# Mutating a nanobody against a cyanobacterial DUF4279 protein

The target is a DUF4279 domain-containing protein from Cyanophyceae, or possibly one domain of it. Its site spans several strands and nearby loops, mixing hydrophobic, aromatic and charged side chains.

Target sequence: MKSEISAAFVITDFDYDPNEITSILGILPTRTSRIGDLIGKSILRRKENAWVLKSQLEQSADIESHIKDVLARLQPSWEKLVEICSQYYTEISCVIYCYDQQSPAIHFNKAIIRSAFELNAQISVDYYCLHKSR

Starting nanobody (VHH, 122 residues): QVQLVETGGGLVQPGGSLRLSCTASGFSLSSYIMYWVRQAPGKGLEWLSGILLDGSYKSYARSVKGRFTISRDNAKNTLYLQMNSLQPDDTAVYFCVKGERISPRLTFFDYWGQGTQVTVSS

This is the structural model for those sequences.
Amino acid sequence: MKSEISAAFVITDFDYDPNEITSILGILPTRTSRIGDLIGKSILRRKENAWVLKSQLEQSADIESHIKDVLARLQPSWEKLVEICSQYYTEISCVIYCYDQQSPAIHFNKAIIRSAFELNAQISVDYYCLHKSR
Amino acid sequence: QVQLVETGGGLVQPGGSLRLSCTASGFSLSSYIMYWVRQAPGKGLEWLSGILLDGSYKSYARSVKGRFTISRDNAKNTLYLQMNSLQPDDTAVYFCVKGERISPRLTFFDYWGQGTQVTVSS
């Protein structure tokens, strides 16, 4: 079974409604989180505001393609985005589900590295090794 | 409309067993990664087990590995958690969840059941 990969750009640690980021950038996020909202049916509340833009590619696409897709969708408001990112925690995040030890290549080309630097962004890879149950 | 309904909780003595069920409607379990999570009184959420795709791939938290078994029945669109060797520390509300991991620090839990109470007490 081929690995499943996703990627997202994430802004956190701001102290206002995520919709303000949407308004500034003119980009609809994939997901948002608001401090104080209940987590499902639990008594826990979310502790972070978050603004998330996920890649639209299928999970079979490689890591570089996912990141390029996200970065392309951020381009129309790049200058405003850089300004926001200088103030808050930002992250290009990749999630990998690896099946039966068949690991995908993890590679970040120079353009991705430059974009991450411009956005003051961390790069994170969250990697899950999954095994068939007996 | 998406709905998850957990059943099978109850009171059990230490060392006992229970089988929890989670019936999904409005989507097919086989198309999504599903989780069991629990919340003990006054505690945070604890991820317990996940099952992926056709049920061939499963994972468990170390606290329950060897005692709990996740499975599903696609014909009934139902997820199961078999819990053996139960101890007082397993007392909690147990939830079946359809979720999405965005980053190491950020997981969205999109759809939840109502939860089912499991109480382990002598």
């Amino acid at each position: 079974m081929k690995s499943e990969i996703s990627a997202a750009f994430v802004i956190t640690d701001f102290d206002y409604d995520p919709n303000e980021i949407t308004s500034i950038l003119g980009i609809l996020p994939t997901r948002t989180s608001r401090i104080g909202d209940l987590i499902g049916k639990s008594i826990l509340r979310r502790k972070e505001n978050a603004w998330v833009l996920k890649s639209q590619l299928e999970q079979s696409a490689d890591i570089e393609s996912h990141i390029k897709d996200v970065l392309a969708r951020l381009q129309p408001s790049w200058e405003k985005l850089v300004e926001i990112c200088s103030q808050y925690y930002t992250e290009i995040s990749c999630v990998i589900y690896c099946y039966d030890q068949q690991s995908p290549a993890i590679h970040f080309n120079k353009a991705i590295i430059r974009s991450a630097f411009e956005l003051n962004a961390q790069i994170s890879v969250d990697y899950y090794c999954l095994h068939k149950s007996r | 409309q998406v709905q998850l309904v957990e059943t099978g909780g109850g009171l059990v003595q230490p060392g006992g067993s229970l089988r929890l069920s989670c019936t999904a409607s409005g989507f097919s379990l086989s198309s999504y990664i599903m989780y069991w999570v629990r919340q003990a009184p006054g505690k945070g959420l604890e991820w317990l087990s996940g099952i992926l795709l056709d049920g061939s791939y499963k994972s468990y938290a170390r606290s329950v590995k060897g005692r709990f078994t996740i499975s599903r029945d696609n014909a009934k669109n139902t997820l199961y958690l078999q819990m053996n060797s139960l101890q007082p520390d397993d007392t909690a509300v147990y939830f079946c969840v359809k979720g999405e991991r965005i980053s190491p620090r950020l997981t969205f839990f999109d759809y939840w059941g109502q939860g089912t109470q499991v109480t382990v007490s002598s």

Residues are numbered sequentially along each chain, not by an antibody scheme. All structures and changes in binding are computed, not measured. Each design is built on the best so far, the incumbent, and compared with it.

## Methionine in place of Tyr57, glycine in place of Phe109

With methionine at binder position 57 in CDR2 and glycine at 109 in CDR3, binding is predicted to loosen. Two aromatic rings are removed, but neither this design nor the starting nanobody can be placed reliably on the target, so contacts offer no explanation.

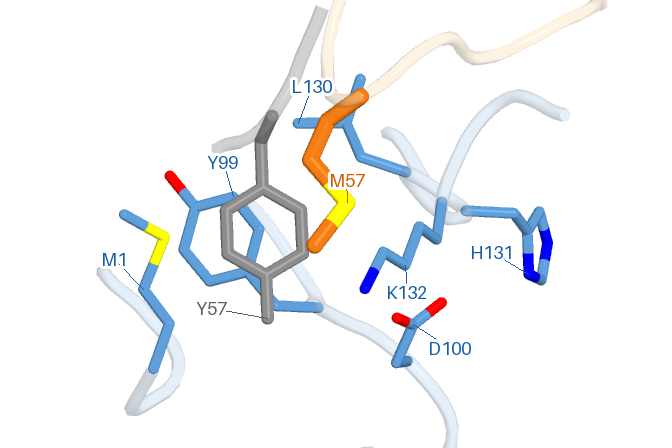
Methionine in place of Tyr57 near target Tyr99, Asp100 and Leu130, with the old side chain gray, the new one orange and the target's residues blue. In every panel, a dashed line is a polar contact in that particular model; the text goes by what most predictions agree on, which may be fewer bonds.

## Leucine in place of Thr107

This design puts leucine in place of Thr107 in CDR3, and the expected result is a weaker binder. A small polar side chain becomes larger and hydrophobic, but how the nanobody sits remains uncertain. The starting sequence stays.

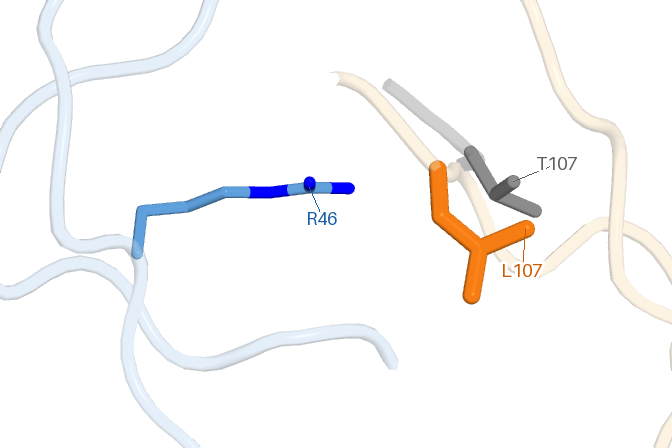
Leucine in place of Thr107, with target Arg46.

## Asparagine in place of Asp110

With asparagine in place of Asp110 in CDR3, modelled binding is worse. The mutation removes a negative charge while nearly preserving shape, suggesting that the charge is useful, although there is no dependable structure here to identify a partner. Asp110 is kept.

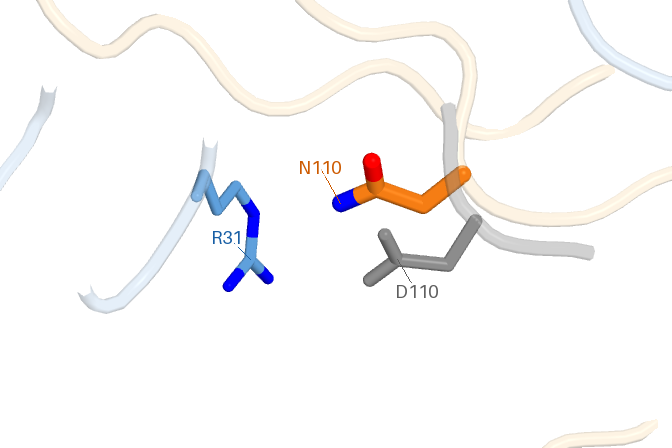
Asparagine in place of Asp110, with target Arg31.

## Histidine in place of Tyr32, alanine in place of Gly99

Histidine at 32 in CDR1 and alanine at 99 in CDR3 yield a tighter predicted binder. The nanobody now takes a defined position on the target, yet neither new residue makes a consistent contact.

The benefit may be indirect: alanine restricts the backbone more than glycine and could steady the base of CDR3, while histidine could alter how CDR1 packs. Neither can be credited alone, and both pass into the new incumbent.

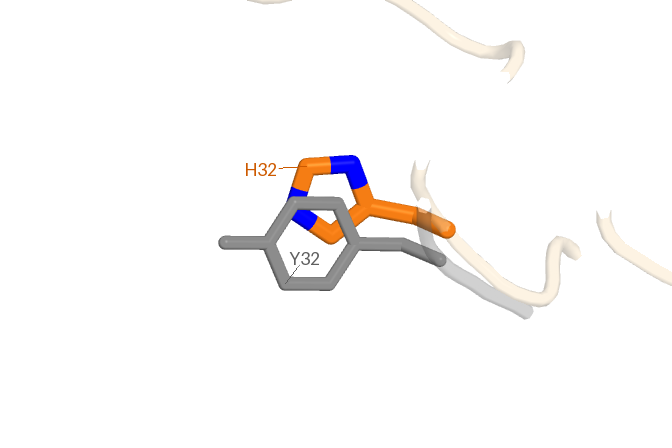
Histidine in place of Tyr32, with no target residue close enough to draw.

## Tryptophan in place of Ile102 and Phe108

A design with tryptophan at both 102 and 108 in CDR3 is predicted to bind far more loosely. In the incumbent, Ile102 rests against target Val52 and Lys54 and hydrogen-bonds through its backbone to target Ser93. Binder Phe108 lies against target Arg31, Thr32, Ser33 and Val52.

The mutant has no reliable placement. Both original side chains meet at Val52, so there may be too little room for two bulky indoles, though either alone could be responsible. Both are discarded.

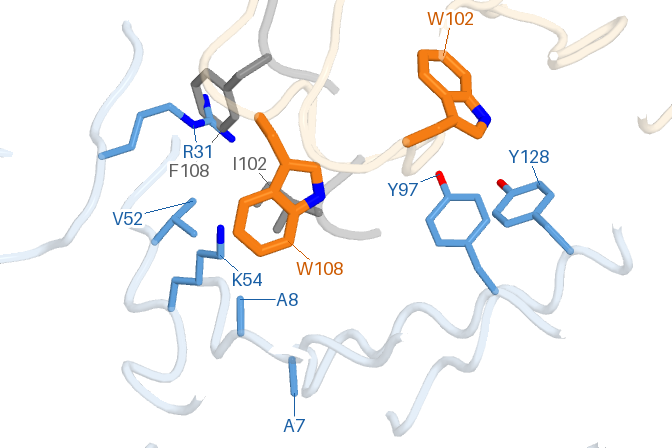
Tryptophan in place of Ile102 and Phe108, with target residues including Arg31, Val52 and Lys54.

## Phenylalanine in place of Tyr35 and Leu106

Here phenylalanine goes in at 35 in CDR1 and 106 in CDR3, and the result is a weaker computed binder. Tyr35 hydrogen-bonds to target Tyr97, whereas phenylalanine, lacking the hydroxyl, only grazes it. At 106, the ring keeps leucine's contact with target Ala50 and also reaches Val10, Thr12 and Glu48. That wider contact may fail to repay the lost bond, or may itself crowd the site. The incumbent stands.

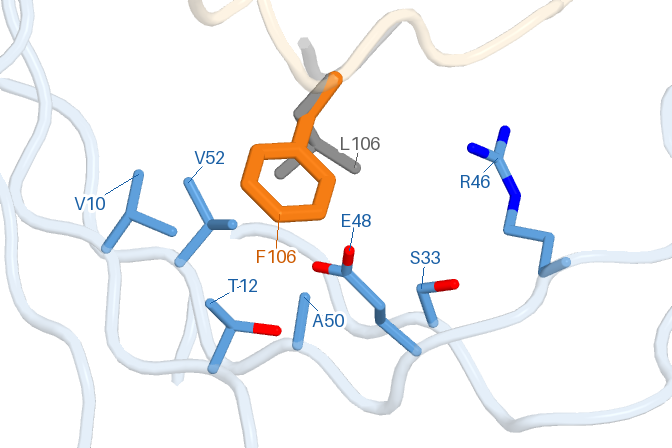
Phenylalanine in place of Leu106, with target residues including Val10, Thr12, Glu48 and Ala50.

## Lysine in place of Tyr57

With lysine in place of Tyr57, predicted binding is worse. The tyrosine nestles among target Met1, Tyr99, Asp100, Leu130, His131 and Lys132 and hydrogen-bonds to Asp100. Lysine holds none of these contacts.

Hydrogen bonds also disappear between binder Tyr35, Ser56 and Arg101 and target Tyr97, Ser133 and Tyr128, respectively. The broad ring probably anchors the surrounding interface in a way that a flexible, charged chain cannot. Tyr57 stays.

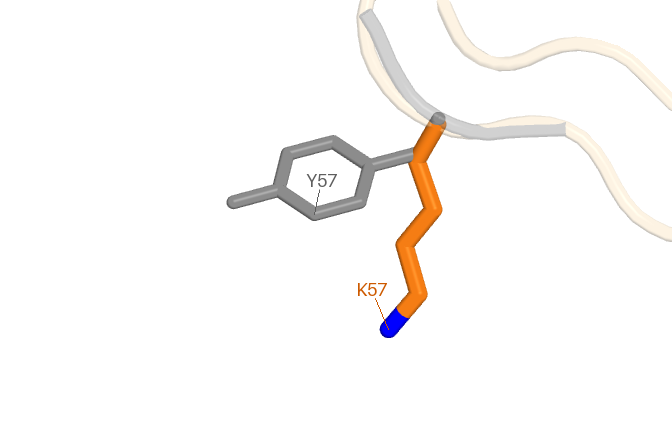
Lysine in place of Tyr57, with the old binder laid onto the new pose and no target residue close enough to draw.

## Aspartate in place of Ser31, leucine in place of Thr107

Aspartate at 31 in CDR1, combined with leucine at 107, yields a looser modelled binder. Position 31 has no lasting target contact before or after, and 107 keeps its backbone hydrogen bond to target Arg46. The contacts do not explain the decline, and neither mutation is kept.

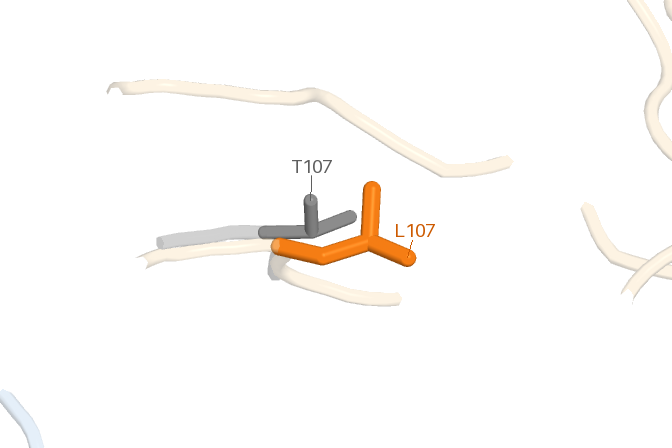
Leucine in place of Thr107, with no target residue near enough to show.

## Leucine alone in place of Thr107

Leucine at 107, now alone on the current incumbent, is predicted to loosen binding. The backbone bond to target Arg46 persists, and binder Phe108 even gains contact with that arginine. Leucine is therefore unfavorable without help from Asp31, though the contacts do not show why. Threonine remains.

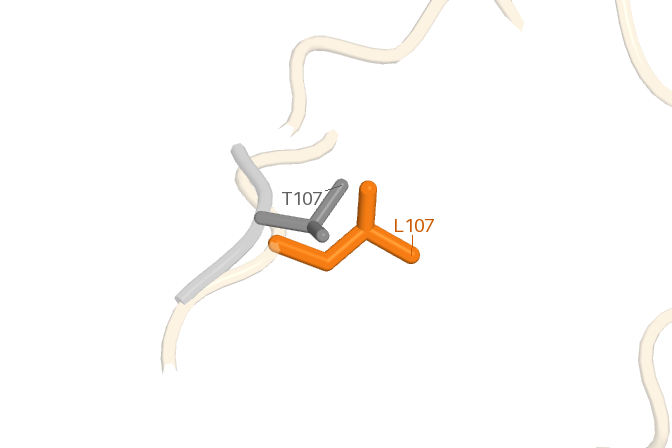
Leucine in place of Thr107, with no target residue within drawing range.

## Tyrosine in place of Ser56, methionine in place of Phe109

This design pairs tyrosine at 56 in CDR2 with methionine at 109, and the expected result is weaker binding. Ser56 makes a backbone-to-backbone hydrogen bond with target Ser133, while tyrosine leans on target Lys132 instead. Phe109 sits against target Ile39, which methionine only brushes.

Elsewhere, binder Phe108 gains contact with target Arg46, but binder Tyr35 loses its bond to target Tyr97. The losses plausibly outweigh the gains, with either mutation potentially at fault. Both are dropped.

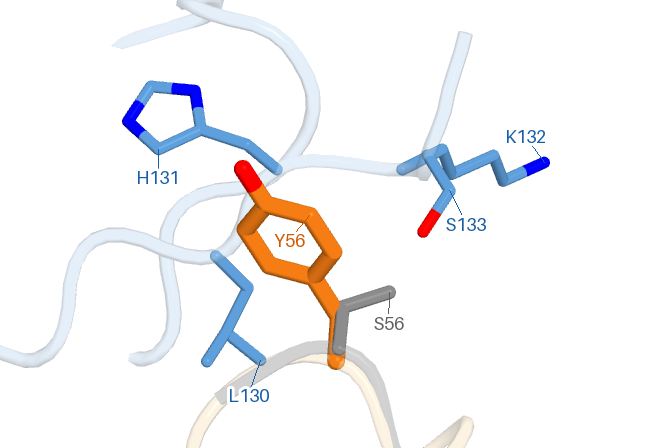
Tyrosine in place of Ser56, with the old binder laid onto the new pose beside target Leu130, His131, Lys132 and Ser133.

## Glutamine in place of Thr107

With glutamine in place of Thr107, computed binding is better. The backbone bond to target Arg46 is unchanged, and the differences appear around target Tyr128. Binder Tyr35 and Ser59 now pack against it and the Gly50 backbone hydrogen-bonds to it, while binder Arg101 gives up its hydrogen bond to the same residue.

Since leucine fares worse, size alone is an unlikely explanation. A long polar side chain may let the nanobody settle a little differently. This design becomes the incumbent.

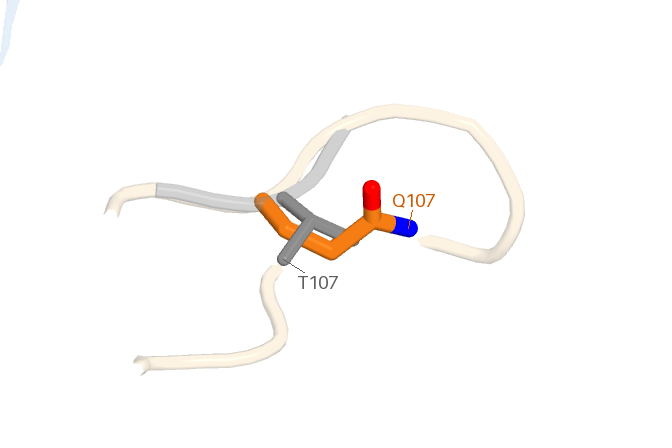
Glutamine in place of Thr107, with no target residue close enough to draw.

## Glycine in place of Leu53

Glycine at 53 in CDR2 yields a far tighter predicted binder. Leucine only skims target Met1, and glycine has no steady contact at all. However, binder Leu52 now packs against target Leu130, and binder Pro104 against target Ser124.

Removing a little-used side chain, or freeing the backbone, may let the loop seat its other residues more closely. A position can thus matter without touching the target. Gly53 joins the incumbent.

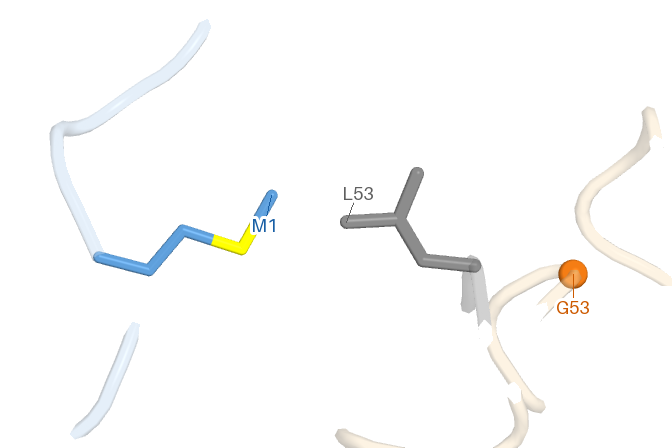
Glycine in place of Leu53, with target Met1.

## Phenylalanine in place of Tyr35, threonine in place of Lys58

With phenylalanine at 35 and threonine at 58 in CDR2, the binder is predicted to be looser. Either ring at 35 lies against target Tyr128. Threonine preserves the backbone pairing with target His131 but lacks lysine's contact with target Ser133, and binder Arg101 no longer rests on target Tyr97. The shorter side chain, the missing hydroxyl or both could be responsible. Neither mutation is kept.

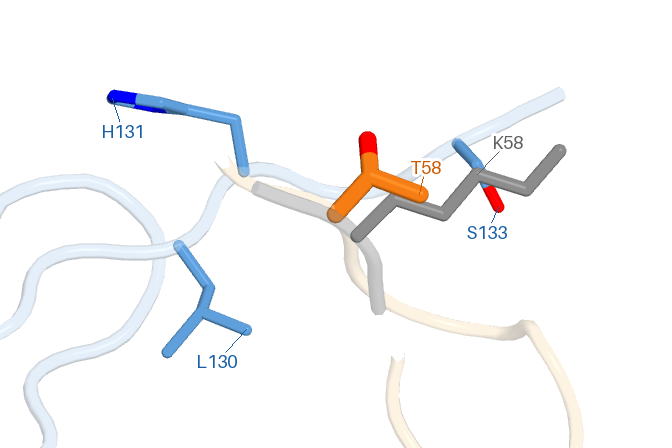
Threonine in place of Lys58, with target Leu130, His131 and Ser133.

## Valine in place of Ile33, tryptophan in place of Glu100

This design carries valine at 33 in CDR1 and tryptophan at 100 in CDR3, and the modelled result is a far weaker binder. Ile33 only lightly touches target Tyr97, Tyr128 and Leu130, whereas Glu100 forms salt bridges with target Arg31 and Lys54.

The mutant cannot be placed with confidence. Swapping a well-paired negative charge for a bulky neutral ring is a plausible cause, but valine's share is not isolated. The incumbent is unchanged.

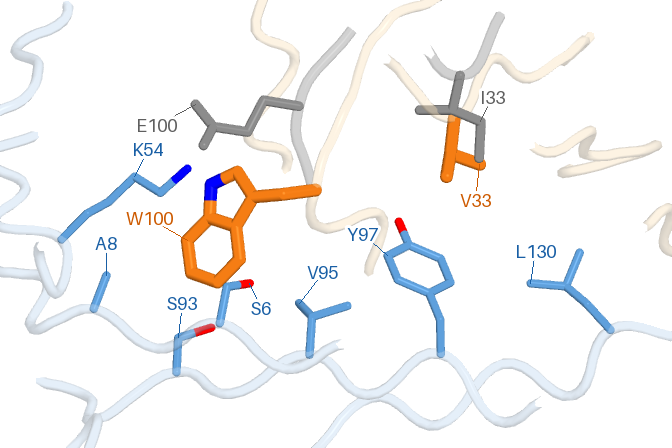
Valine in place of Ile33 and tryptophan in place of Glu100, with target residues including Lys54, Tyr97 and Leu130.

## Lysine in place of Ser103

With lysine in place of Ser103 in CDR3, predicted binding is far worse. Serine makes glancing contact with target Glu91, Ser93, Val95, Ser124 and Asp126. The nearby acids might seem to invite a positive charge, yet the lysine design has no dependable placement. Space may be too tight, or lysine may compete with binder Arg101, which already pairs with Asp126. Serine stays.

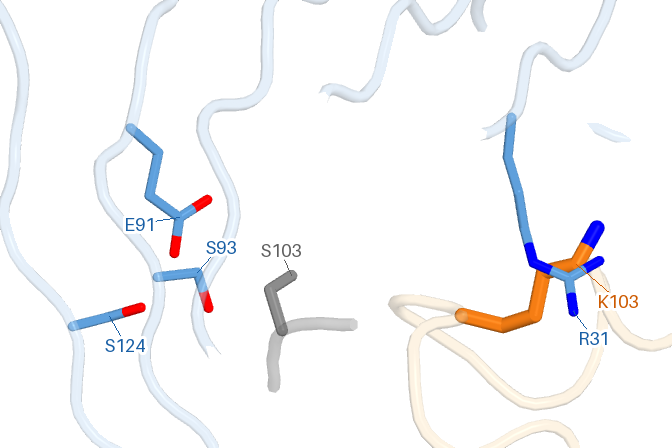
Lysine in place of Ser103, with the variant laid onto the earlier design's pose near target Arg31, Glu91, Ser93 and Ser124.

## Tyrosine in place of Leu52

Tyrosine at 52 in CDR2 yields a looser computed binder. Leucine contacts target Met1, Tyr99 and Leu130, and tyrosine trades Met1 for Tyr97.

Binder Tyr35 and Arg101 regain hydrogen bonds to target Tyr97 and Tyr128, respectively. However, Tyr128 loses its packing with Tyr35 and its bond to binder Gly50, and binder Gly55 loses its bond to target Ser133. The larger ring seems to shift CDR2 out of its favored seat, and the mutation is dropped.

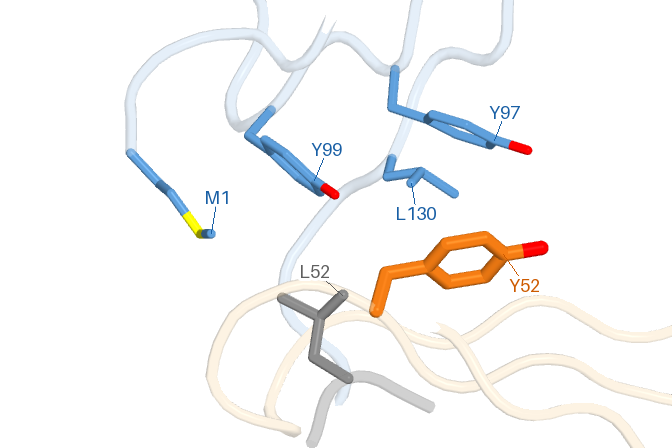
Tyrosine in place of Leu52, with target Met1, Tyr97, Tyr99 and Leu130.

## The resulting nanobody

The best design carries histidine in place of Tyr32, glycine in place of Leu53, alanine in place of Gly99 and glutamine in place of Thr107. It is predicted to bind far better than the start, with a confidently modelled interface.

Final sequence: QVQLVETGGGLVQPGGSLRLSCTASGFSLSSHIMYWVRQAPGKGLEWLSGILGDGSYKSYARSVKGRFTISRDNAKNTLYLQMNSLQPDDTAVYFCVKAERISPRLQFFDYWGQGTQVTVSS

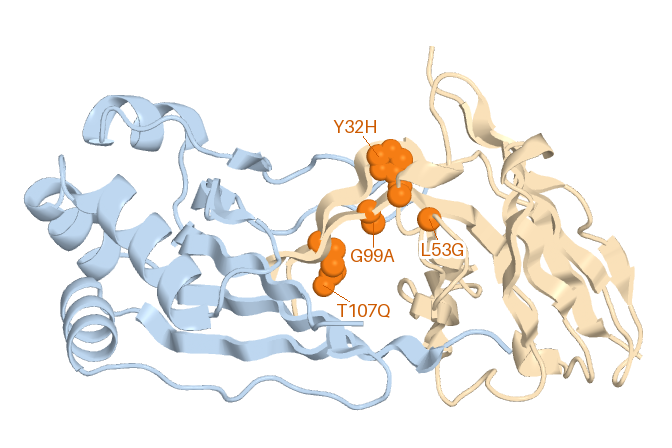
The whole final complex, with the target pale blue, the binder pale orange and side chains that differ from the start as orange spheres.

## What this target wants from a binder

The predictions favor a CDR2 lying along the target's C-terminal stretch, from Tyr128 to Ser133, held by backbone hydrogen bonds. They prefer tyrosine at binder position 57 for broad packing and a hydrogen bond, leucine over a larger ring at 52, and glycine at 53. Tyr35 and Lys58 also appear worth keeping, on evidence from paired mutations.

In CDR3, the favored design matches charges: Glu100 meets target Arg31 and Lys54, Asp110 meets Arg31, and Arg101 meets target Asp126. Binder Ile102, Leu106, Phe108 and Phe109 supply hydrophobic packing, joined by framework Leu45 and Trp112. Small serine suits 103, polar glutamine suits 107, and His32 with Ala99 seems to help indirectly.

The predictions disfavor lysine at 57 or 103, leucine at 107, paired tryptophans at 102 and 108, and designs that remove CDR3's acidic side chains. They favor preserving the main contact residues while adjusting nearby positions that may help the loops settle.